Mutations in a nanobody modelled against 4a-hydroxytetrahydrobiopterin dehydratase

The target is 4a-hydroxytetrahydrobiopterin dehydratase from Cytophagia.

Target sequence: MMWETKENKLYKKFKFADFTQAIKFINQIAELANLVNHHPSILNNYNVVEIWLCTHDDNNQITAKDHELANMINEIK

Starting nanobody, numbered sequentially along the chain: QVQLVESGGGLVQAGGSLRLACIASGRTDSIDLYAWFRQAPGKEREFVAAIFWSSGNAYYGESVKGRFTISRDNAKNTVYLQMNRLKPEDTAVYFCAALENVGTDGRIPENYTFWGQGTQVTVSS

Backbone model:
């Protein structure tokens, strides 16, 4: 599963068995984001979680920080 | 104020294992992120591993991923670093550190408030 580039953001959609598993995943992302001090946009709809990553500097571009966080998110079990 | 005291360093042959311990006396709930850093002679401190005490979730630097395991024991107020398949490149002073969980990068040593005195690990070929 690869992250897509959409409108200058890295994007990936994740689907889980139920809402409890989706929220567990979101909490793990929150810890990662806090660890590296770089935070995604997160949308959760029941068992679906959508993630957008970009760096909100003045050009709103995808940076190495975005790729790094994307890789770490992929490693969540 | 939390105080951090490391132990378990020493001399070990390449391919060997060593377990470091960091006793964190005076822990409070506001201090949730614990980490190991290391410093080889002439180099800057390098992030090794971190653990969130509350969740037990662990994060690793690329050079140690798959070889080192960070853990904690709530009853003993201790953070451990299990180091397996040691290489001469792992030779360094290893430091335990703690960070209140506020908006800073937890892999950057300058952001950490509390530090142990360090313990020497030497890996011979």
């Amino acid at each position: 599963m690869m992250w897509e580039t959409k409108e200058n953001k890295l994007y990936k959609k994740f689907k889980f068995a139920d809402f409890t598993q989706a929220i567990k995943f979101i909490n793990q992302i929150a810890e990662l984001a806090n660890l590296v001090n770089h935070h995604p946009s997160i949308l959760n709809n029941y068992n679906v979680v959508e993630i957008w990553l970009c760096t909100h500097d003045d050009n709103n571009q995808i940076t190495a920080k975005d790729h790094e966080l994307a890789n770490m998110i992929n490693e969540i079990k | 104020q939390v105080q951090l005291v490391e132990s378990g360093g020493g001399l070990v042959q390449a391919g060997g294992s060593l377990r470091l311990a960091c006793i964190a006396s005076g822990r409070t709930d506001s201090i949730d992120l614990y980490a190991w850093f290391r410093q080889a002679p002439g180099k800057e401190r390098e992030f090794v591993a971190a653990i969130f005490w509350s969740s037990g979730n662990a994060y690793y630097g690329e050079s140690v991923k798959g070889r080192f395991t960070i853990s904690r024991d709530n009853a003993k107020n201790t953070v451990y670093l299990q180091m397996n398949r040691l290489k001469p490149e792992d030779t360094a002073v290893y430091f335990c550190a703690a960070l209140e969980n506020v908006g800073t990068d937890g892999r950057i040593p300058e952001n950490y408030t509390f530090w142990g005195q360090g313990t020497q690990v030497t890996v011979s070929s």

Every structure and binding outcome described here comes from computation rather than experiment.

Candidate 1. The mutation p.Tyr59Arg replaces a tyrosine in the binder's CDR2 that hydrogen-bonds to target Glu31 and rests against target Leu32 and Leu35. Carrying it, the modelled complex appears less stable than that of the starting design. The variant cannot be placed reliably on the target. An aromatic ring probably suits the two helical leucines better than a flexible, charged side chain, even with a glutamate nearby. Tyr59 stays.

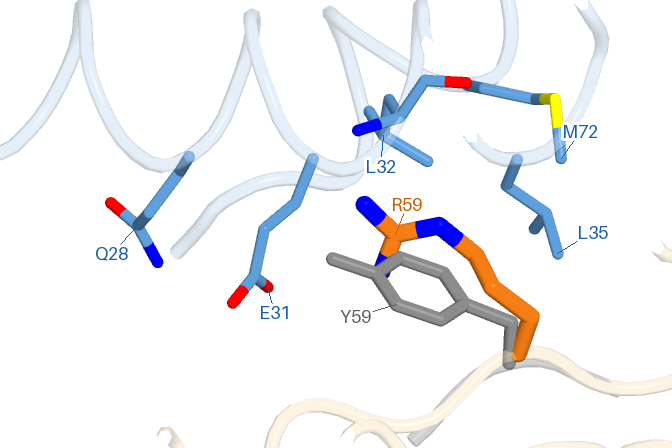
Close-up of p.Tyr59Arg laid onto the earlier pose, with the old side chain in gray, the new one in orange and target Glu31, Leu32 and Leu35 in blue. Dashes in these pictures mark polar contacts in a single prediction; the text follows the consensus of the predictions, so the two can differ.

Candidate 2. In CDR3, p.Asp105Val replaces an aspartate that lies against target Val36. Against the starting design, the variant loses on predicted affinity and is dropped. Its binding geometry is uncertain. Although pairing two valines looks attractive, a branched, nonpolar side chain may suit the shape or solvent exposure of this loop poorly.

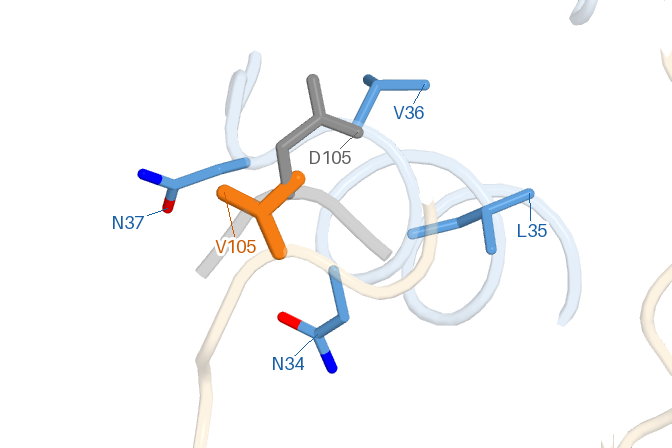
The p.Asp105Val site with target Leu35, Val36 and Asn37.

Candidate 3. The mutation p.Phe52Leu changes a CDR2 residue whose ring covers target Glu31 and Leu35. In predicted binding, the variant is impaired, so Phe52 is retained. No dependable pose emerges. Leucine is still hydrophobic, which suggests that the size or flat face of the ring matters for covering this stretch of helix.

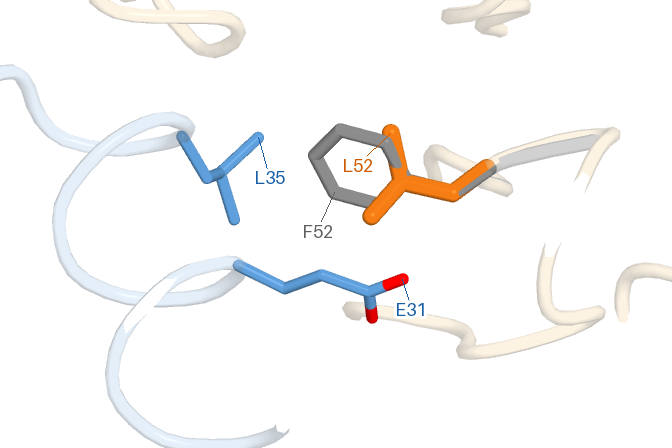
The p.Phe52Leu variant superimposed on the earlier pose, with target Glu31 and Leu35.

Candidate 4. The mutation p.Asp105Ser puts a small hydroxyl-bearing residue in place of the aspartate beside target Val36. The variant is computed to be roughly affinity-preserving. Its contacts cannot be assigned with confidence, but the result suggests that a negative charge is dispensable here if the side chain is very small and polar. With no clear gain, Asp105 remains.

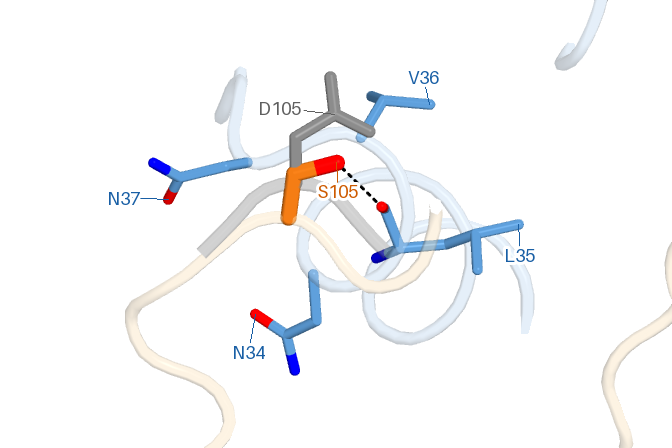
The p.Asp105Ser site with target Leu35, Val36 and Asn37.

Candidate 5. In CDR2, p.Asn57Tyr replaces an asparagine that both hydrogen-bonds to target Glu31 and lies against it. Swapping in tyrosine is expected to leave the nanobody a weaker binder, and the mutation is set aside. The model settles on no trustworthy arrangement. A long aromatic side chain may be unable to offer a hydrogen bond where the compact amide does.

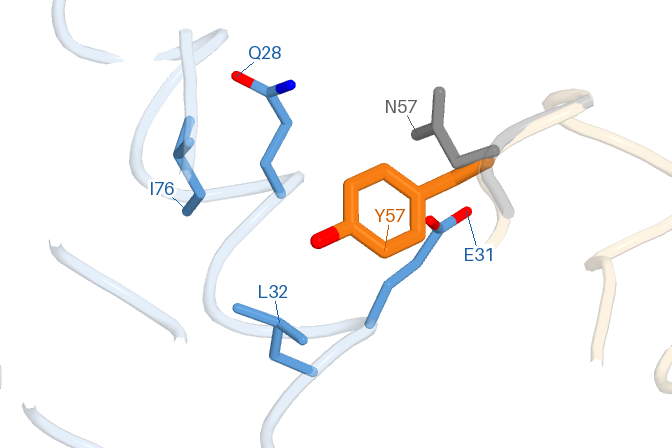
The p.Asn57Tyr variant laid onto the earlier pose, with target Gln28, Glu31 and Leu32.

Candidate 6. The mutation p.Gly106Ala adds a methyl group to a CDR3 residue whose backbone hydrogen-bonds to the backbone of target Leu35. With it, the modelled complex appears more stable than that of the starting design. Ala106 keeps the bond and also nestles against Leu35, while binder Leu33 and Arg107 lose their contacts with that leucine. The methyl probably supplies well-placed hydrophobic contact and may also stiffen the loop. This becomes the best design so far.

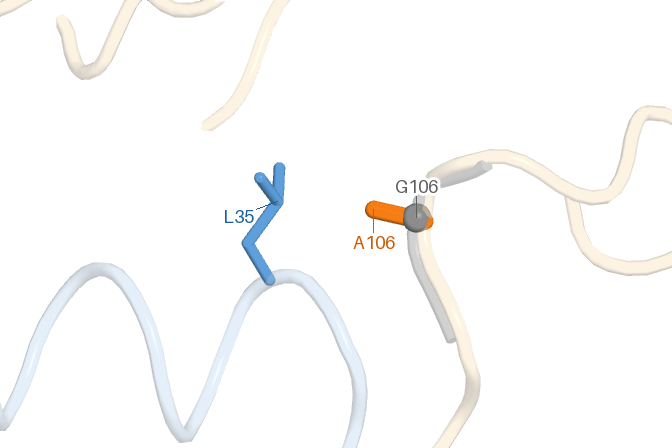
The p.Gly106Ala site with target Leu35.

Candidate 7. The mutation p.Tyr59Lys replaces the CDR2 tyrosine, which now touches target Glu31, Leu32 and Leu35 and hydrogen-bonds to Glu31. Against the best design so far, the variant loses heavily on predicted affinity and is discarded. It has no reliable pose. As with arginine, a possible charge pair with Glu31 seems a poor exchange for a ring lying on hydrophobic surface.

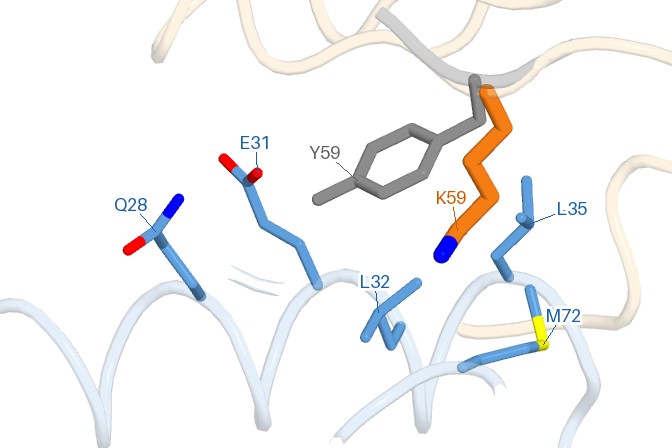
The p.Tyr59Lys variant overlaid on the earlier pose, with target Glu31, Leu32 and Leu35.

Candidate 8. In CDR3, p.Arg107Leu replaces an arginine that leans on target Val36 and forms a salt bridge with target Glu68. Predicted binding is impaired, and Arg107 is kept. Leu107 still touches Val36, and binder Leu33 regains contact with target Leu35, but the salt bridge is gone. Nonpolar contact apparently does not make up for the lost charge pair.

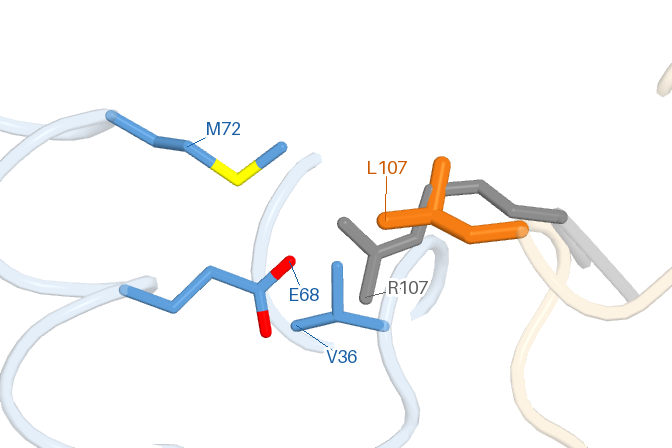
The p.Arg107Leu site with target Val36, Glu68 and Met72.

Candidate 9. The mutation p.Val102Trp enlarges a CDR3 residue that has no consistent contact with the target. The prediction classes the variant as affinity-enhancing. Trp102 lies against target Asn34, so the indole probably helps by reaching helical surface that valine is too short to cover. The mutation is carried forward together with p.Gly106Ala.

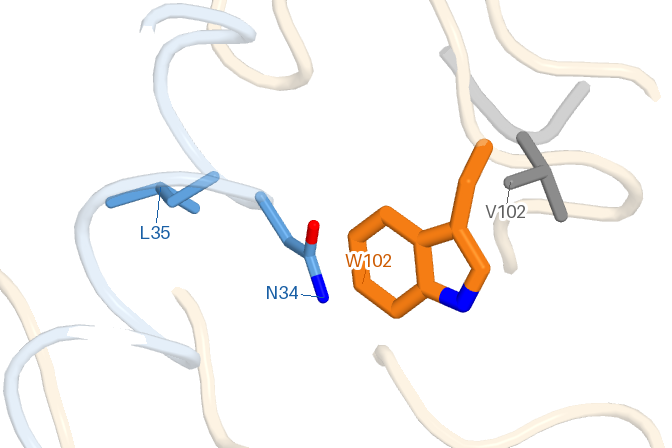
The p.Val102Trp site with target Asn34 and Leu35.

Candidate 10. The mutation p.Asp105Glu lengthens the acidic side chain next to target Val36 by one methylene group. The swap is predicted to leave the nanobody a weaker binder and is not adopted. Glu105 keeps both the charge and the Val36 contact, so the contacts do not explain the loss. The extra length and flexibility may fit this loop position less well.

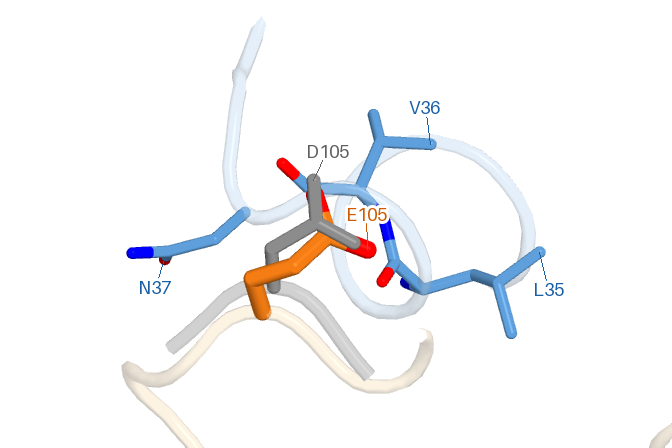
The p.Asp105Glu site with target Leu35, Val36 and Asn37.

Candidate 11. Near the end of CDR3, p.Thr113Arg replaces a threonine that makes no lasting contact with the target. Carrying this mutation, the modelled complex appears about as stable as that of the best design so far. Arg113 finds no steady partner either, which suggests that the position lies outside the interface. Thr113 is retained.

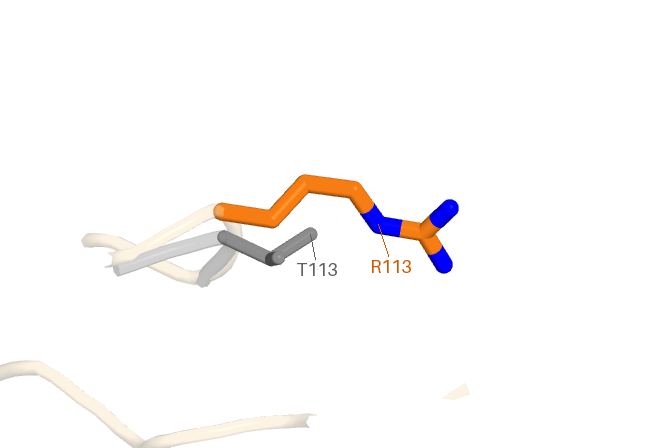
The p.Thr113Arg site, with no target residue near enough to be drawn.

Candidate 12. In CDR2, p.Ser55Tyr replaces a serine that hydrogen-bonds to target Glu31. Against the best design so far, the variant loses by a wide margin on computed affinity, and Ser55 stays. Its placement on the target is uncertain. Tyrosine also has a hydroxyl, but holds it much farther from the backbone, so it probably forfeits the bond and may crowd the target.

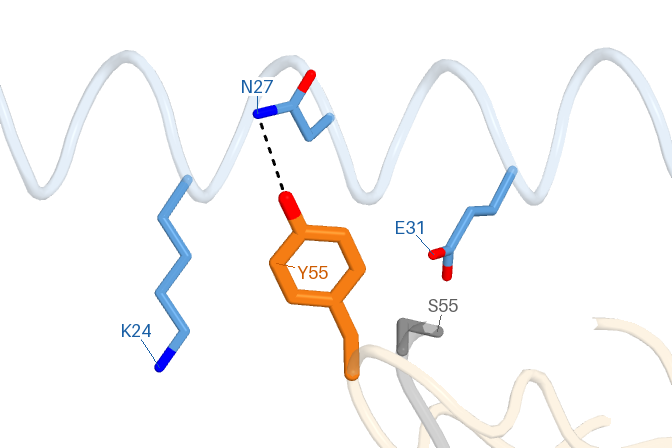
The p.Ser55Tyr site with target Lys24, Asn27 and Glu31.

Candidate 13. The mutation p.Arg107Tyr puts a phenol ring in place of the arginine that contacts target Val36 and pairs with target Glu68. In modelled binding, the variant is severely impaired and is dropped. No credible pose is obtained. A neutral side chain cannot form the salt bridge, which is a likely part of the cost, and the rigid ring may also be hard to accommodate.

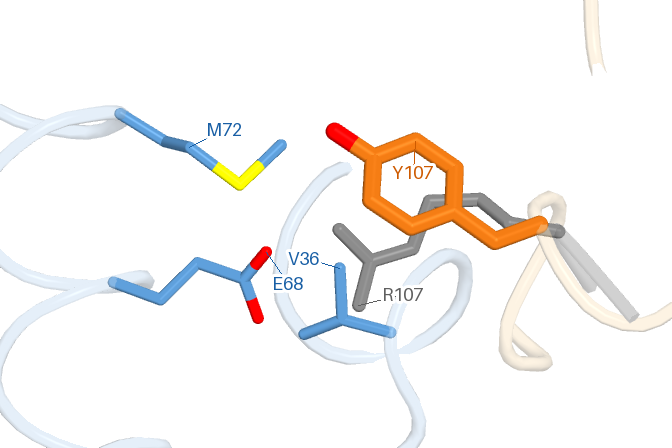
The p.Arg107Tyr variant superimposed on the earlier pose, with target Val36, Glu68 and Met72.

Candidate 14. The mutation p.Asp32Lys reverses the charge of a residue in the binder's CDR1 that has no steady target partner. The variant is computed to be affinity-enhancing. Lys32 likewise makes no lasting contact. Elsewhere, binder Phe52 picks up contact with target Leu35, and binder Tyr59 gains target Met72 while losing its hydrogen bond to target Glu31 and its contact with target Leu32. These shifts do not clearly explain the gain, which may reflect a better long-range charge match with a glutamate-rich site. The mutation joins p.Val102Trp/p.Gly106Ala in the best design so far.

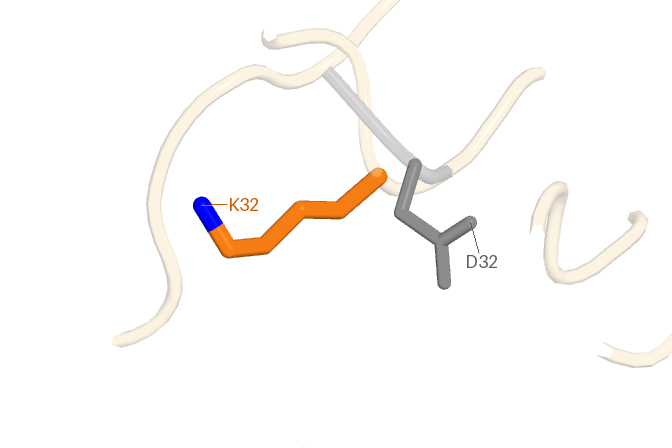
The p.Asp32Lys site, with no target residue near enough to be drawn.

Candidate 15. In CDR2, p.Ala50Val enlarges an alanine that only grazes target Leu35. Swapping in valine is expected to make the nanobody a weaker binder, so Ala50 remains. Val50 does press against Leu35, but binder Leu33 loses that contact. Binder Tyr59 leaves target Met72 and recovers its links to target Glu31 and Leu32, and binder Asn57 settles against Glu31. The added bulk may displace neighbours around an already well-covered leucine, although the contacts alone give no clear reason for the loss.

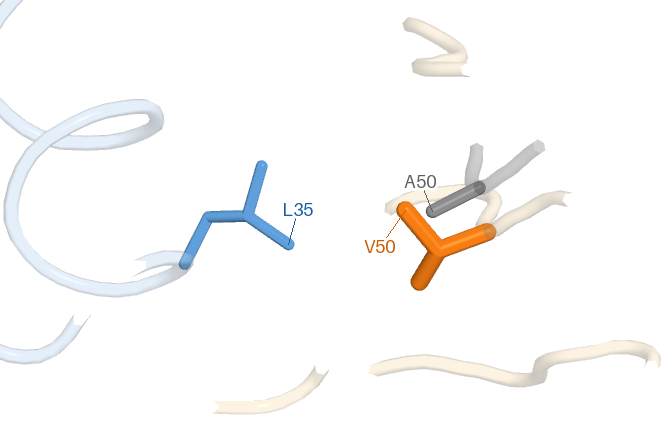
The p.Ala50Val site with target Leu35.

Candidate 16. The mutation p.Gly103Leu replaces a CDR3 glycine whose backbone hydrogen-bonds to Asn37, in a loop of the target. With it, the modelled complex appears far less stable than that of the best design so far. Leu103 lacks the bond and merely brushes Asn37. Binder Leu33 also loses target Leu35, and binder Tyr59 trades target Met72 for target Leu32. Glycine probably permits a close approach or backbone shape that leucine cannot match, and it is kept.

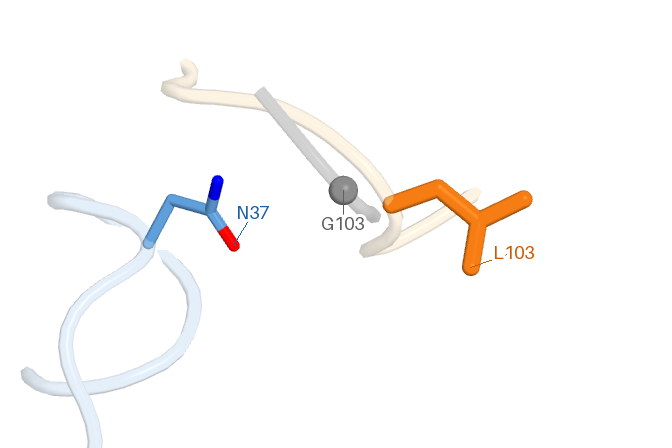
The p.Gly103Leu site with target Asn37.

Candidate 17. The mutation p.Asp105Asn turns the aspartate lying on target Val36 into a neutral amide of similar size. Against the best design so far, the variant loses on predicted affinity and is set aside. Asn105 still touches Val36, and binder Arg107 gains contact with target Leu35, so the contacts leave the result unexplained. Because serine is tolerated in the starting design, loss of charge alone is an unlikely cause, and precise size and hydrogen-bonding pattern may matter more.

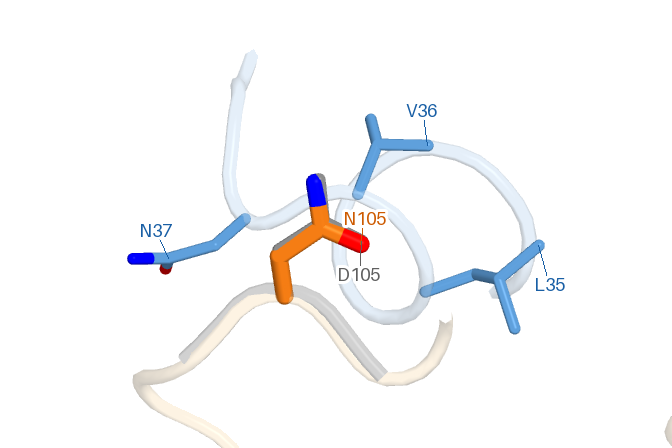
The p.Asp105Asn site with target Leu35, Val36 and Asn37.

Candidate 18. The mutation p.Arg107Phe substitutes a nonpolar ring for the arginine that touches target Val36 and bridges to target Glu68. Computed binding is impaired, and Arg107 stays. Phe107 lies against target Leu35 and Val36, but the salt bridge disappears and binder Asp105 loses contact with Val36. The missing charge pair is the likeliest cost shared by all three replacements at this position, though it does not explain why tyrosine fares especially badly.

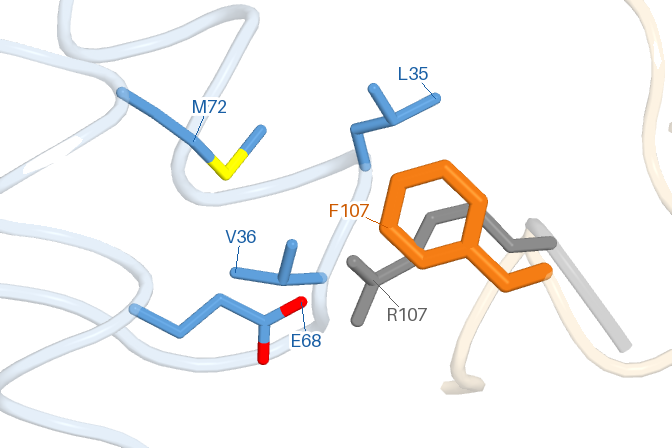
The p.Arg107Phe site with target Leu35, Val36 and Glu68.

The best design overall is candidate 14, which carries p.Asp32Lys/p.Val102Trp/p.Gly106Ala. It is predicted to bind far better than the starting nanobody, and its interface is modelled with moderate confidence.

Final sequence: QVQLVESGGGLVQAGGSLRLACIASGRTDSIKLYAWFRQAPGKEREFVAAIFWSSGNAYYGESVKGRFTISRDNAKNTVYLQMNRLKPEDTAVYFCAALENWGTDARIPENYTFWGQGTQVTVSS

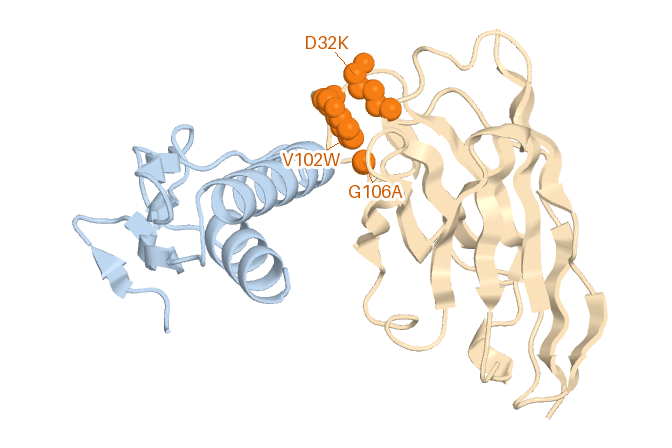
The whole final complex, with the target in pale blue, the binder in pale orange and the side chains of p.Asp32Lys/p.Val102Trp/p.Gly106Ala as orange spheres.

Against this target, the predictions favor a binder that covers the hydrophobic helical residues Leu35 and Val36 and meets the polar groups around them. In CDR2, they favor aromatic rings at binder positions 52 and 59 over target Leu35, with Tyr59 also reaching target Met72, and short hydrogen-bonding side chains at 55 and 57 facing target Glu31. In CDR3, they favor a large aromatic residue at 102 against target Asn34, glycine at 103 for the backbone bond to target Asn37, and aspartate at 105, with serine an apparent alternative. Alanine suits position 106 against target Leu35, and arginine suits 107, where it pairs with target Glu68. Lysine is preferred to aspartate at binder position 32 despite having no steady contact. Binder Leu33 on target Leu35 and the salt bridge from framework Lys65 to target Glu75 round out the modelled interface, while binder Glu62 lies close to the like-charged Glu75; none of these three binder positions is tested.

The predictions disfavor a positive charge in place of the ring at binder position 59, leucine at 52, added bulk at 50, 55, 57 or 103, and valine, glutamate or asparagine at 105. They also disfavor trading the salt bridge at 107 for a hydrophobic or aromatic side chain, even one that still lies against the target.